# Editing a minibinder against a TIGR00725 family protein

The target is an archaeal TIGR00725 family protein.

Target sequence: MHNKSVVAIGASSDPHPFPKAIRKTREFAKTLSKYKDEVVLLTGGDGGLMRIACEEFVKRGGTTIGIIPLEDETIGGEHPRYNPYNTIRIFTGVTYQARSIQIARSCNAMVILGGGAGTIIEAFLAYLYQKPLIALTNTGYPSDRLVIFWEDGYLDHRKITKAYFVEDPVEAAELAYRLVRSRS

Starting minibinder: SETLEKVEEGVEELEEYKAAGKQMVETIKSGELSKDQQALYVKVYMAMMPNPPPELKKALEKLLKEIESS

This is the structural model for those sequences.
């Protein structure tokens, strides 16, 4: 059980996420939790969709890893971005933007659940670090536009790694499991 | 624990990721994590550093093997 694969998520920390994105996030995490003995969920450890995914995964017996930036070391309790569902908190000692590099480096695959600039940056970092990318579509977030940069599953001429654009969160979770199972 | 001490020494020499490594060592020493959770922590910490000093890399790899075999 100690050799689990890491599925990272890129997701909005907005304390009031779009209802559609909430539904998709819960279904993604619920489905992925079927594989909790083989997979851990890794996030930026923040609130919003990250907290929702972590809550669902932990409540079903899964393990979560939060990658915490310098700015968030003291967040707790009543803070709107607080996420109490980090099983393991890793304090990076670096700022928000540099933390995104650590998320991408630390995973076997990345799933985009919906978000803005930080989430989009993480998707591109996953490509550059040769991590398979699954991006949910129709979330209501700017990350829905990620597909316009990919052609035939690749971001550019280097064809570093493949990306998959998926509307169904159940399908996204099943695909994430298949991809990390082969990359251990 | 000799291996953990070597990791701690190597972490102290880092310019980057020193705070993260010190936190990892403290968390492992605390006993609050299961062996599986300790292994995950070490693996993620190793993944964070693009070019770790060779002595620290060796100590981390050894620590991981010791945790996984316990």
């Amino acid at each position: 059980m100690h050799n689990k694969s890491v599925v990272a998520i890129g997701a909005s920390s907005d304390p009031h996420p779009f209802p559609k994105a909430i539904r998709k996030t819960r279904e993604f995490a619920k489905t992925l939790s079927k594989y909790k003995d083989e997979v851990v969920l890794l996030t930026g450890g923040d609130g919003g969709l990250m907290r929702i995914a972590c809550e669902e995964f932990v409540k079903r017996g899964g393990t979560t890893i939060g990658i915490i930036p310098l700015e968030d070391e003291t967040i707790g309790g009543e803070h709107p971005r607080y996420n109490p569902y980090n099983t393991i908190r890793i304090f990076t000692g670096v700022t928000y933007q540099a933390r995104s590099i650590q998320i991408a480096r630390s995973c076997n695959a990345m799933v985009i659940l919906g978000g803005g600039a930080g989430t989009i940056i993480e998707a591109f970092l996953a490509y550059l670090y040769q991590k398979p990318l699954i991006a949910l579509t129709n979330t209501g977030y700017p990350s829905d536009r990620l597909v316009i940069f990919w052609e035939d599953g690749y971001l550019d001429h280097r064809k570093i790694t493949k990306a998959y654009f998926v509307e169904d969160p159940v399908e996204a979770a099943e695909l994430a499991y298949r991809l990390v199972r082969s990359r251990s | 624990s000799e291996t953990l001490e070597k990791v701690e020494e190597g972490v102290e020499e880092l310019e980057e990721y020193k705070a993260a490594g010190k936190q990892m060592v403290e968390t492992i020493k605390s006993g609050e994590l299961s062996k599986d959770q300790q292994a995950l922590y070490v693996k993620v910490y190793m993944a964070m550093m693009p070019n770790p000093p060779p002595e620290l890399k060796k100590a981390l790899e050894k620590l991981l093997k010791e945790i996984e075999s316990s």

All structures and binding effects described here are model predictions, and none is an experimental finding.

## Y41M and M48L

The first variant changes two residues in the binder's third helix. Tyr41 rests against the target's Ile88 and Ile90, while Met48 lies against Ile90, Thr92 and Gln102.

The variant ranks lower than the starting design, which remains the incumbent. The model cannot place it reliably on the target. Both edits reshape side chains covering Ile90, so poorer hydrophobic packing is plausible, though their effects cannot be separated.

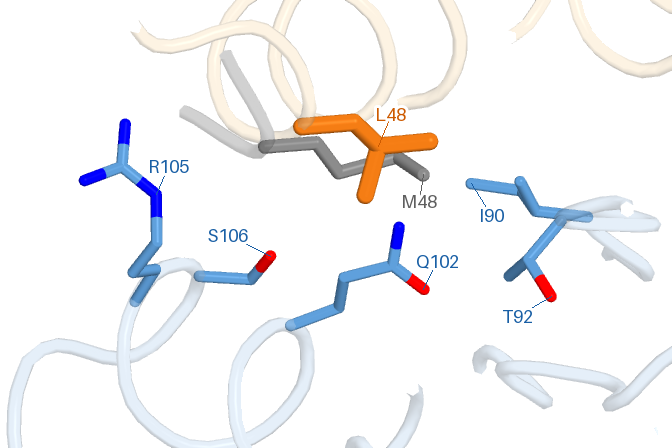
M48L near the target's Ile90, Thr92 and Gln102, with the old side chain gray, the new one orange and target residues blue. Here and below, any dashes link polar atoms that lie close in one sampled model; the text counts only contacts that most of the models share.

## Y17N

Tyr17, in a binder loop, lies against the target's Gln102 and hydrogen-bonds to it.

With asparagine here the design ranks higher, and Y17N is carried forward. Asn17 only grazes Gln102, so the contacts do not explain the gain. A small polar residue may simply suit the loop better than a bulky ring.

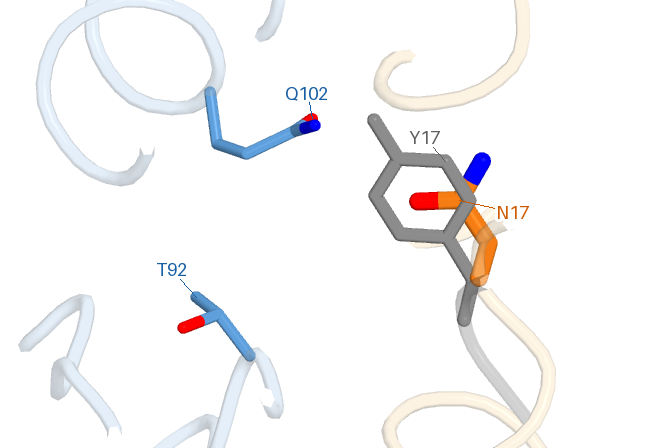
Y17N beside the target's Thr92 and Gln102.

## Q23T

Gln23, in the binder's second helix, leans on the target's Phe91.

Threonine leaves the ranking essentially unchanged, and the incumbent stays. Thr23 still meets Phe91, while the binder's Leu40 loses touch with the target's Ile65. A shorter polar side chain seems adequate here.

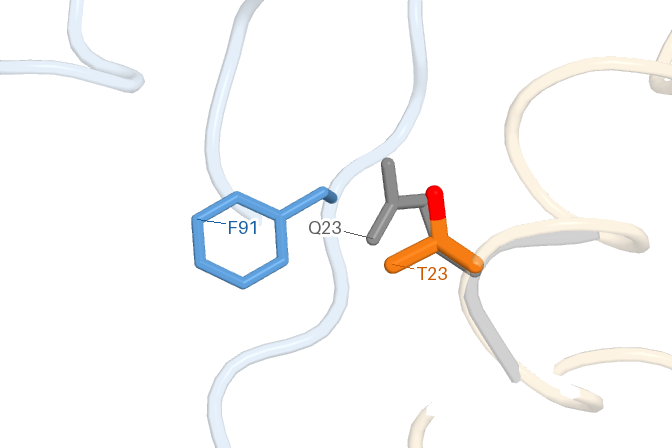
Q23T next to the target's Phe91.

## Q37Y

The binder's Gln37, early in the third helix, sits against Ile88 on a target strand.

By the model, the tyrosine variant is far less likely to bind, and it is dropped. No dependable binding arrangement emerges. A rigid ring may be hard to accommodate where the slender, flexible glutamine fits.

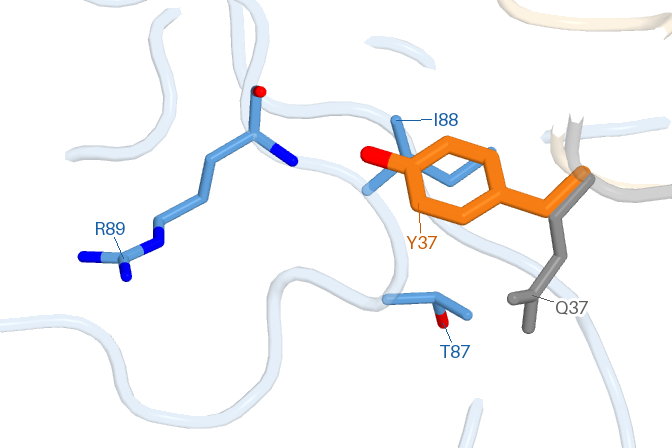
Q37Y laid onto the earlier design's pose, near the target's Thr87, Ile88 and Arg89.

## A47E and E68L

In the incumbent, Ala47 of the third helix just brushes the target's Arg105 and Ser106. Glu68, in the binder's fourth helix, has no persistent contact with the target.

The pair ranks about level with the incumbent and is not kept. Glu47 hydrogen-bonds to Arg105 through its own backbone, which needs no particular side chain, and Leu68 finds no regular partner. Placing an acid near the arginine yields no salt bridge in this model.

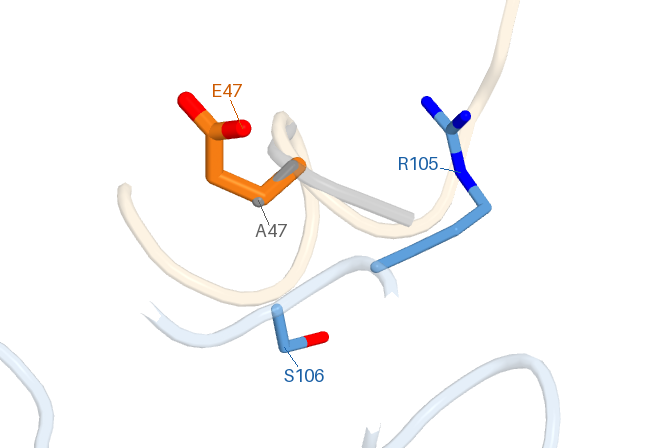
A47E near the target's Arg105 and Ser106.

## L40H

The binder's Leu40, in the third helix, nestles against the target's Val40, Ile65 and Ile88, all on strands.

Histidine ranks far lower and is discarded. The model finds no convincing way to dock this variant. These neighbors are aliphatic, so the likely problem is a rigid, polar ring on a surface that offers its nitrogens little to bond with.

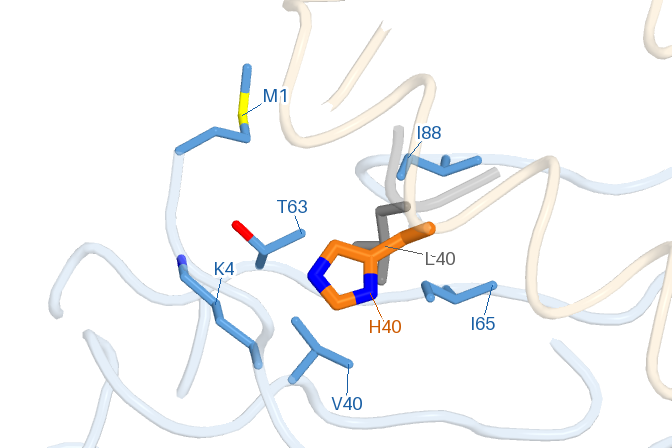
L40H among the target's Val40, Ile65 and Ile88.

## A20Y

Ala20, in the binder's second helix, sets its methyl group against Thr92 in a target loop.

The edit makes predicted binding much less likely, so alanine stays. The variant's position on the target is uncertain. An alanine in direct contact implies a close approach, probably too close to admit tyrosine.

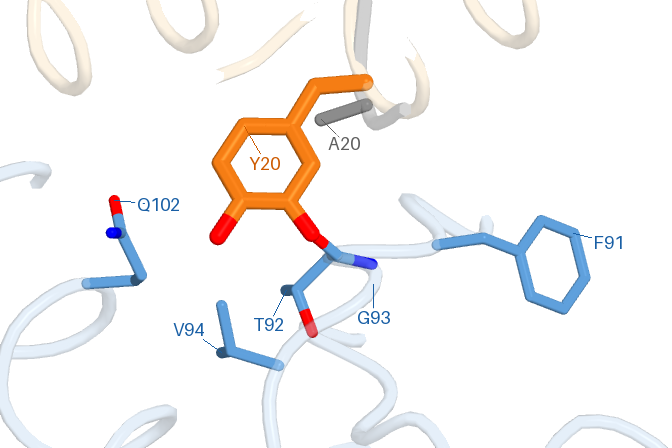
A20Y near the target's Phe91, Thr92 and Gly93.

## Q23I

This variant puts isoleucine in place of the binder's Gln23, the neighbor of the target's Phe91.

It ranks lower, leaving the incumbent in place. Ile23 still contacts Phe91, so the contacts give no clear reason. Threonine is also beta-branched and is tolerated, which points to lost polarity or the extra bulk over threonine rather than branching alone.

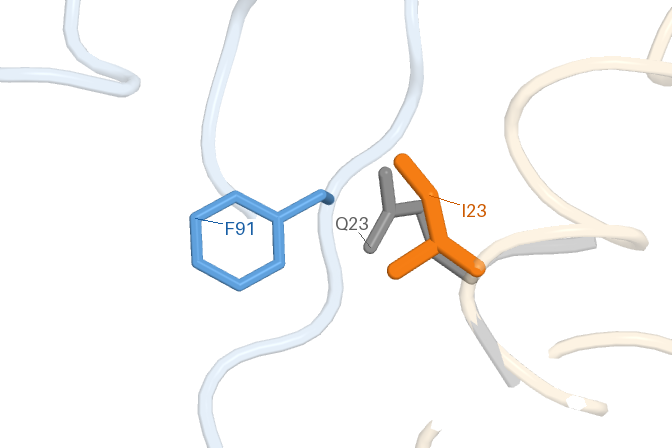
Q23I next to the target's Phe91.

## M48F

The binder's Met48 spans the target's Ile90, Thr92 and Gln102, between a strand and a helix.

Phenylalanine is more likely to bind, by the model, and joins Asn17 in the new incumbent. Phe48 keeps those partners and also reaches Ile67. Elsewhere, the binder's Asn17 gains a hydrogen bond to Gln102 and its Ala47 settles against Ser106, although its Leu40 leaves Ile65. The broad ring probably fills this largely hydrophobic site more completely than methionine does, or than leucine could in the earlier pair.

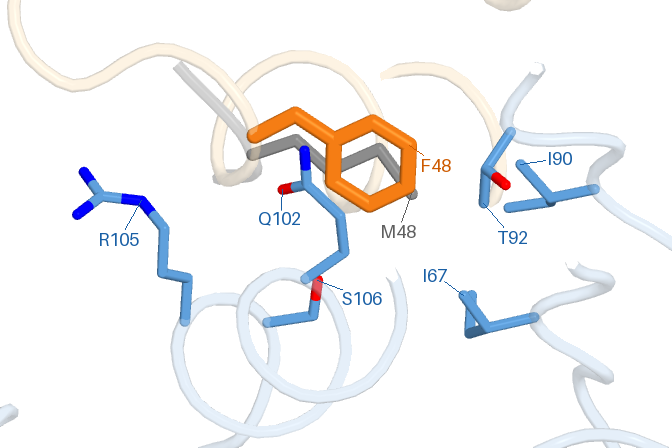
M48F among the target's Ile67, Ile90, Thr92 and Gln102.

## Y41I

The binder's Tyr41 covers both Ile88 and Ile90 on the target strand. Here it alone changes, to isoleucine.

The ranking falls, and tyrosine is retained. Ile41 reaches only Ile90, while the binder's Leu40 trades Ile88 for Ile65 and its Phe48 loses Thr92. New hydrogen bonds from the binder's Gln23 to the backbone of Arg89 and Phe91 do not make up for this. Hydrophobicity alone seems insufficient, and the ring's breadth may matter, consistent with the earlier variant carrying Met41.

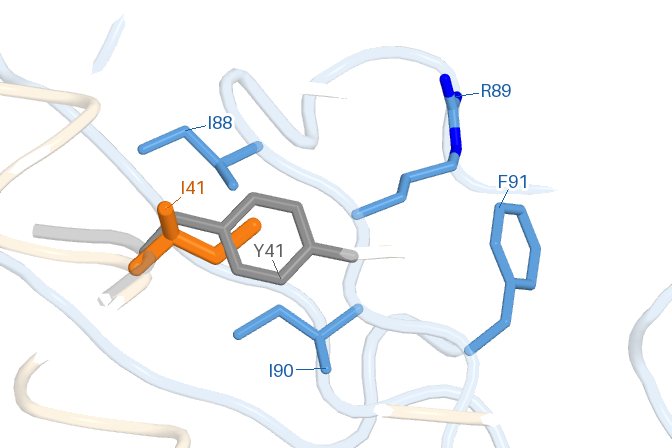
Y41I beside the target's Ile88 and Ile90.

## K35P

Lys35, near the start of the binder's third helix, makes no lasting contact with the target.

Proline makes no appreciable difference to the ranking and is not adopted. Pro35 likewise has no steady partner. Proline is often tolerated in a helix's first turn, where its missing amide hydrogen costs little, and that may apply here.

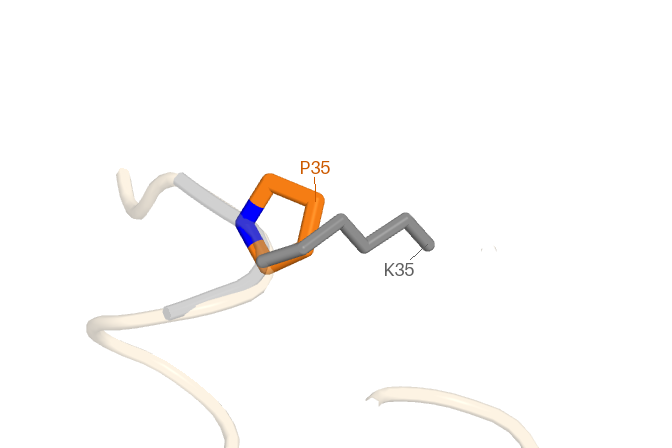
Close-up of K35P, with no target residue near enough to be drawn.

## Q37V

Valine now replaces the binder's Gln37, which lies against the target's Ile88.

This variant ranks far below the incumbent and is set aside. Val37 still touches Ile88, and the binder's Gln23 bonds to the backbone of Arg89 and Phe91, but its Ala20 loses Thr92 and its Leu40 loses Ile88. Since both a large ring and a small branched residue fare badly, glutamine's combination of flexibility and a polar tip is probably what suits this position.

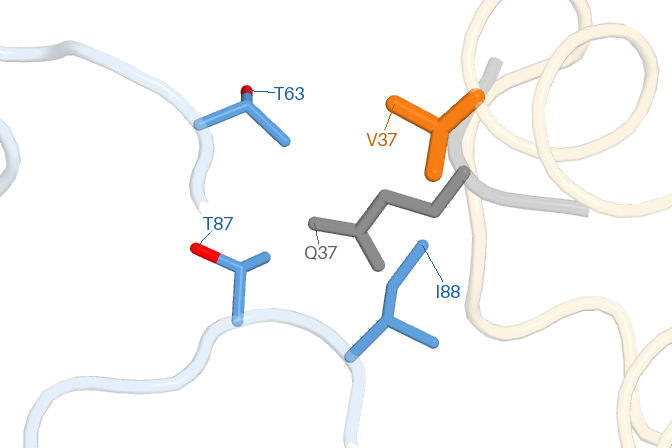
Q37V near the target's Thr63, Thr87 and Ile88.

## E68D

In the current incumbent, the binder's Glu68 makes only glancing contact with the target's Met1.

Shortening it to aspartate leaves the ranking about where it was, so Glu68 remains. Asp68 skims Met1 and His2. Together with the earlier leucine result, this suggests that the side chain contributes little.

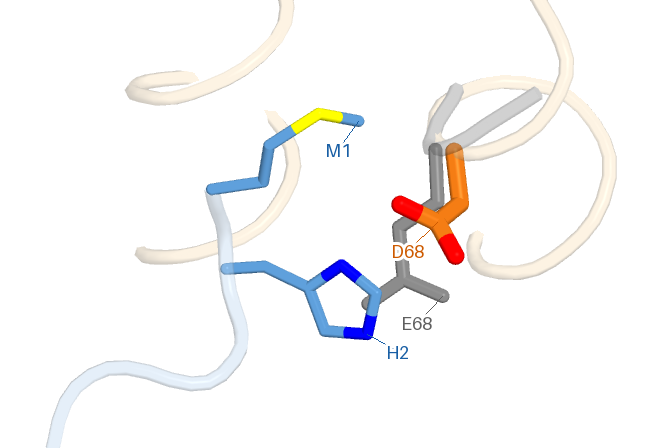
E68D near the target's Met1 and His2.

## Y41I and F48Q

These edits replace the binder's Tyr41, over the target's Ile88 and Ile90, and its Phe48, against Ile67, Ile90, Thr92 and Gln102.

Together they make binding far less likely, by the model, and neither is kept. Ile41 touches only Ile88. Gln48 lies against Gln102 and hydrogen-bonds to its backbone and to Ser106, but neither edited residue covers Ile90. The binder also loses the bond from Asn17 to Gln102 and the contacts of Leu40 with Ile88 and Ala47 with Ser106.

The drop exceeds that for Y41I alone, suggesting that F48Q adds to it. Hydrogen bonds here seem a poor exchange for buried hydrophobic surface.

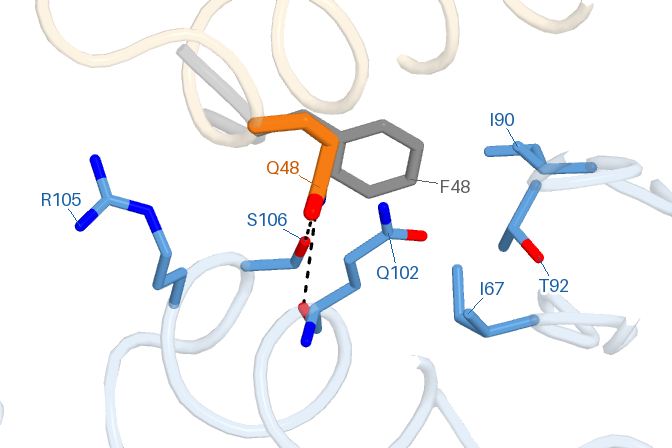
F48Q among the target's Ile67, Ile90, Gln102 and Ser106.

## L40F

The binder's Leu40 currently contacts the target's Val40 and Ile88.

With phenylalanine the design ranks much lower, so the incumbent stands. The model settles on no trustworthy complex. Because a nonpolar ring fares badly just as histidine does, crowding now looks a better shared explanation than polarity.

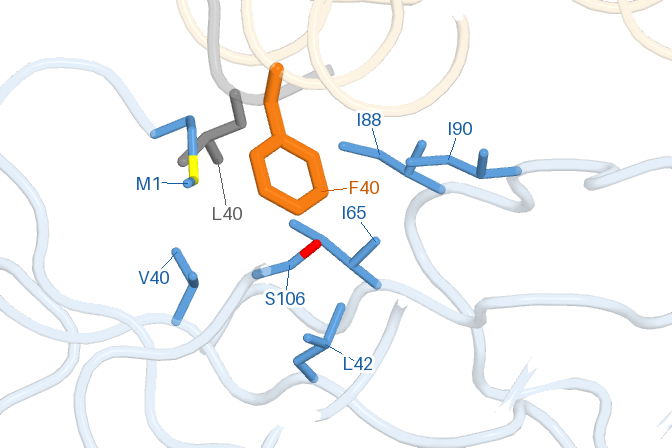
L40F near the target's Val40, Leu42, Ile65 and Ile88.

## L40A and A47G

Both edits trim the binder's third helix. Leu40 rests on the target's Val40 and Ile88, while Ala47 touches Ser106 and hydrogen-bonds through its backbone to Arg105.

The variant ranks higher, and both edits are carried forward. Ala40 keeps only the Val40 contact, and Gly47 keeps the backbone bond to Arg105. The binder's Leu33 now reaches Ile88, and its Gln23 exchanges packing on Phe91 for bonds to the backbone of Arg89 and Phe91. The bond from its Asn17 to Gln102 and the contact of its Ala20 with Thr92 disappear.

Smaller side chains may let the helix sit closer, which would fit the results with rings at position 40. Neither edit is tested alone, so the gain belongs to the pair.

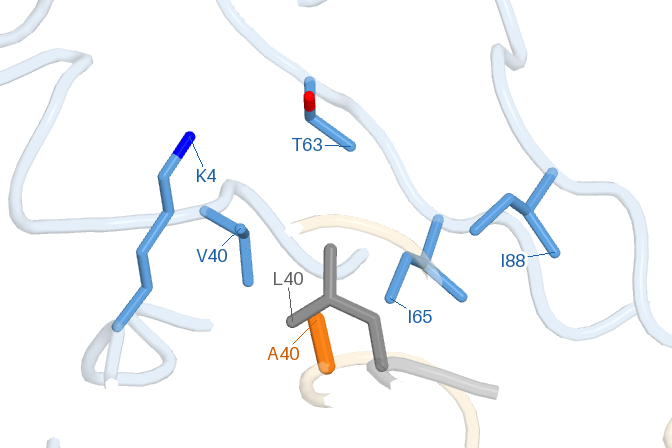
L40A near the target's Val40, Ile65 and Ile88.

## The resulting design

The best design carries Y17N, L40A, A47G and M48F. It ranks far higher than the start, and the model is confident of its interface.

Final sequence: SETLEKVEEGVEELEENKAAGKQMVETIKSGELSKDQQAAYVKVYMGFMPNPPPELKKALEKLLKEIESS

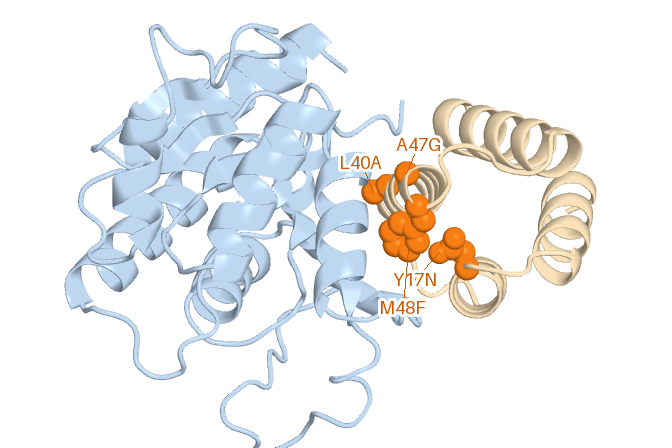
The whole final complex, with the target pale blue, the binder pale orange and side chains that differ from the start as orange spheres.

## What this target wants from a binder

The predictions favor a helix laid across the target's hydrophobic strands, with aromatic residues at binder positions 41 and 48. Tyr41 covers Ile88 and Ile90, and Phe48 meets Ile67, Ile90 and Gln102. Between them, the binder's Val44, never varied, contacts Val6, Leu42 and Ser106. Small residues at binder positions 40 and 47 are favored as a pair, facing Val40 and Arg105. The binder's Leu33 and Pro50 add packing on Ile88 and Arg105, respectively.

Polar residues complete the predicted interface. Glutamine is preferred at binder position 37, where it ends up hydrogen-bonded to Thr63. Position 23 accepts glutamine or threonine beside the Phe91 strand, and position 17 favors asparagine over tyrosine. Along the target's N-terminus, the binder's Asp36 forms a salt bridge with Lys4 and its Lys43 bonds to Asn3, though neither is tested by an edit. Binder positions 35 and 68 also touch this segment in the final model, but tolerate the substitutions tried earlier.

The predictions argue against rings at binder positions 20, 37 and 40, valine at 37, isoleucine at 23, and giving up the aromatics at 41 and 48. Above all, they favor keeping the hydrophobic patch around the target's Ile90 covered, even at the cost of a hydrogen bond.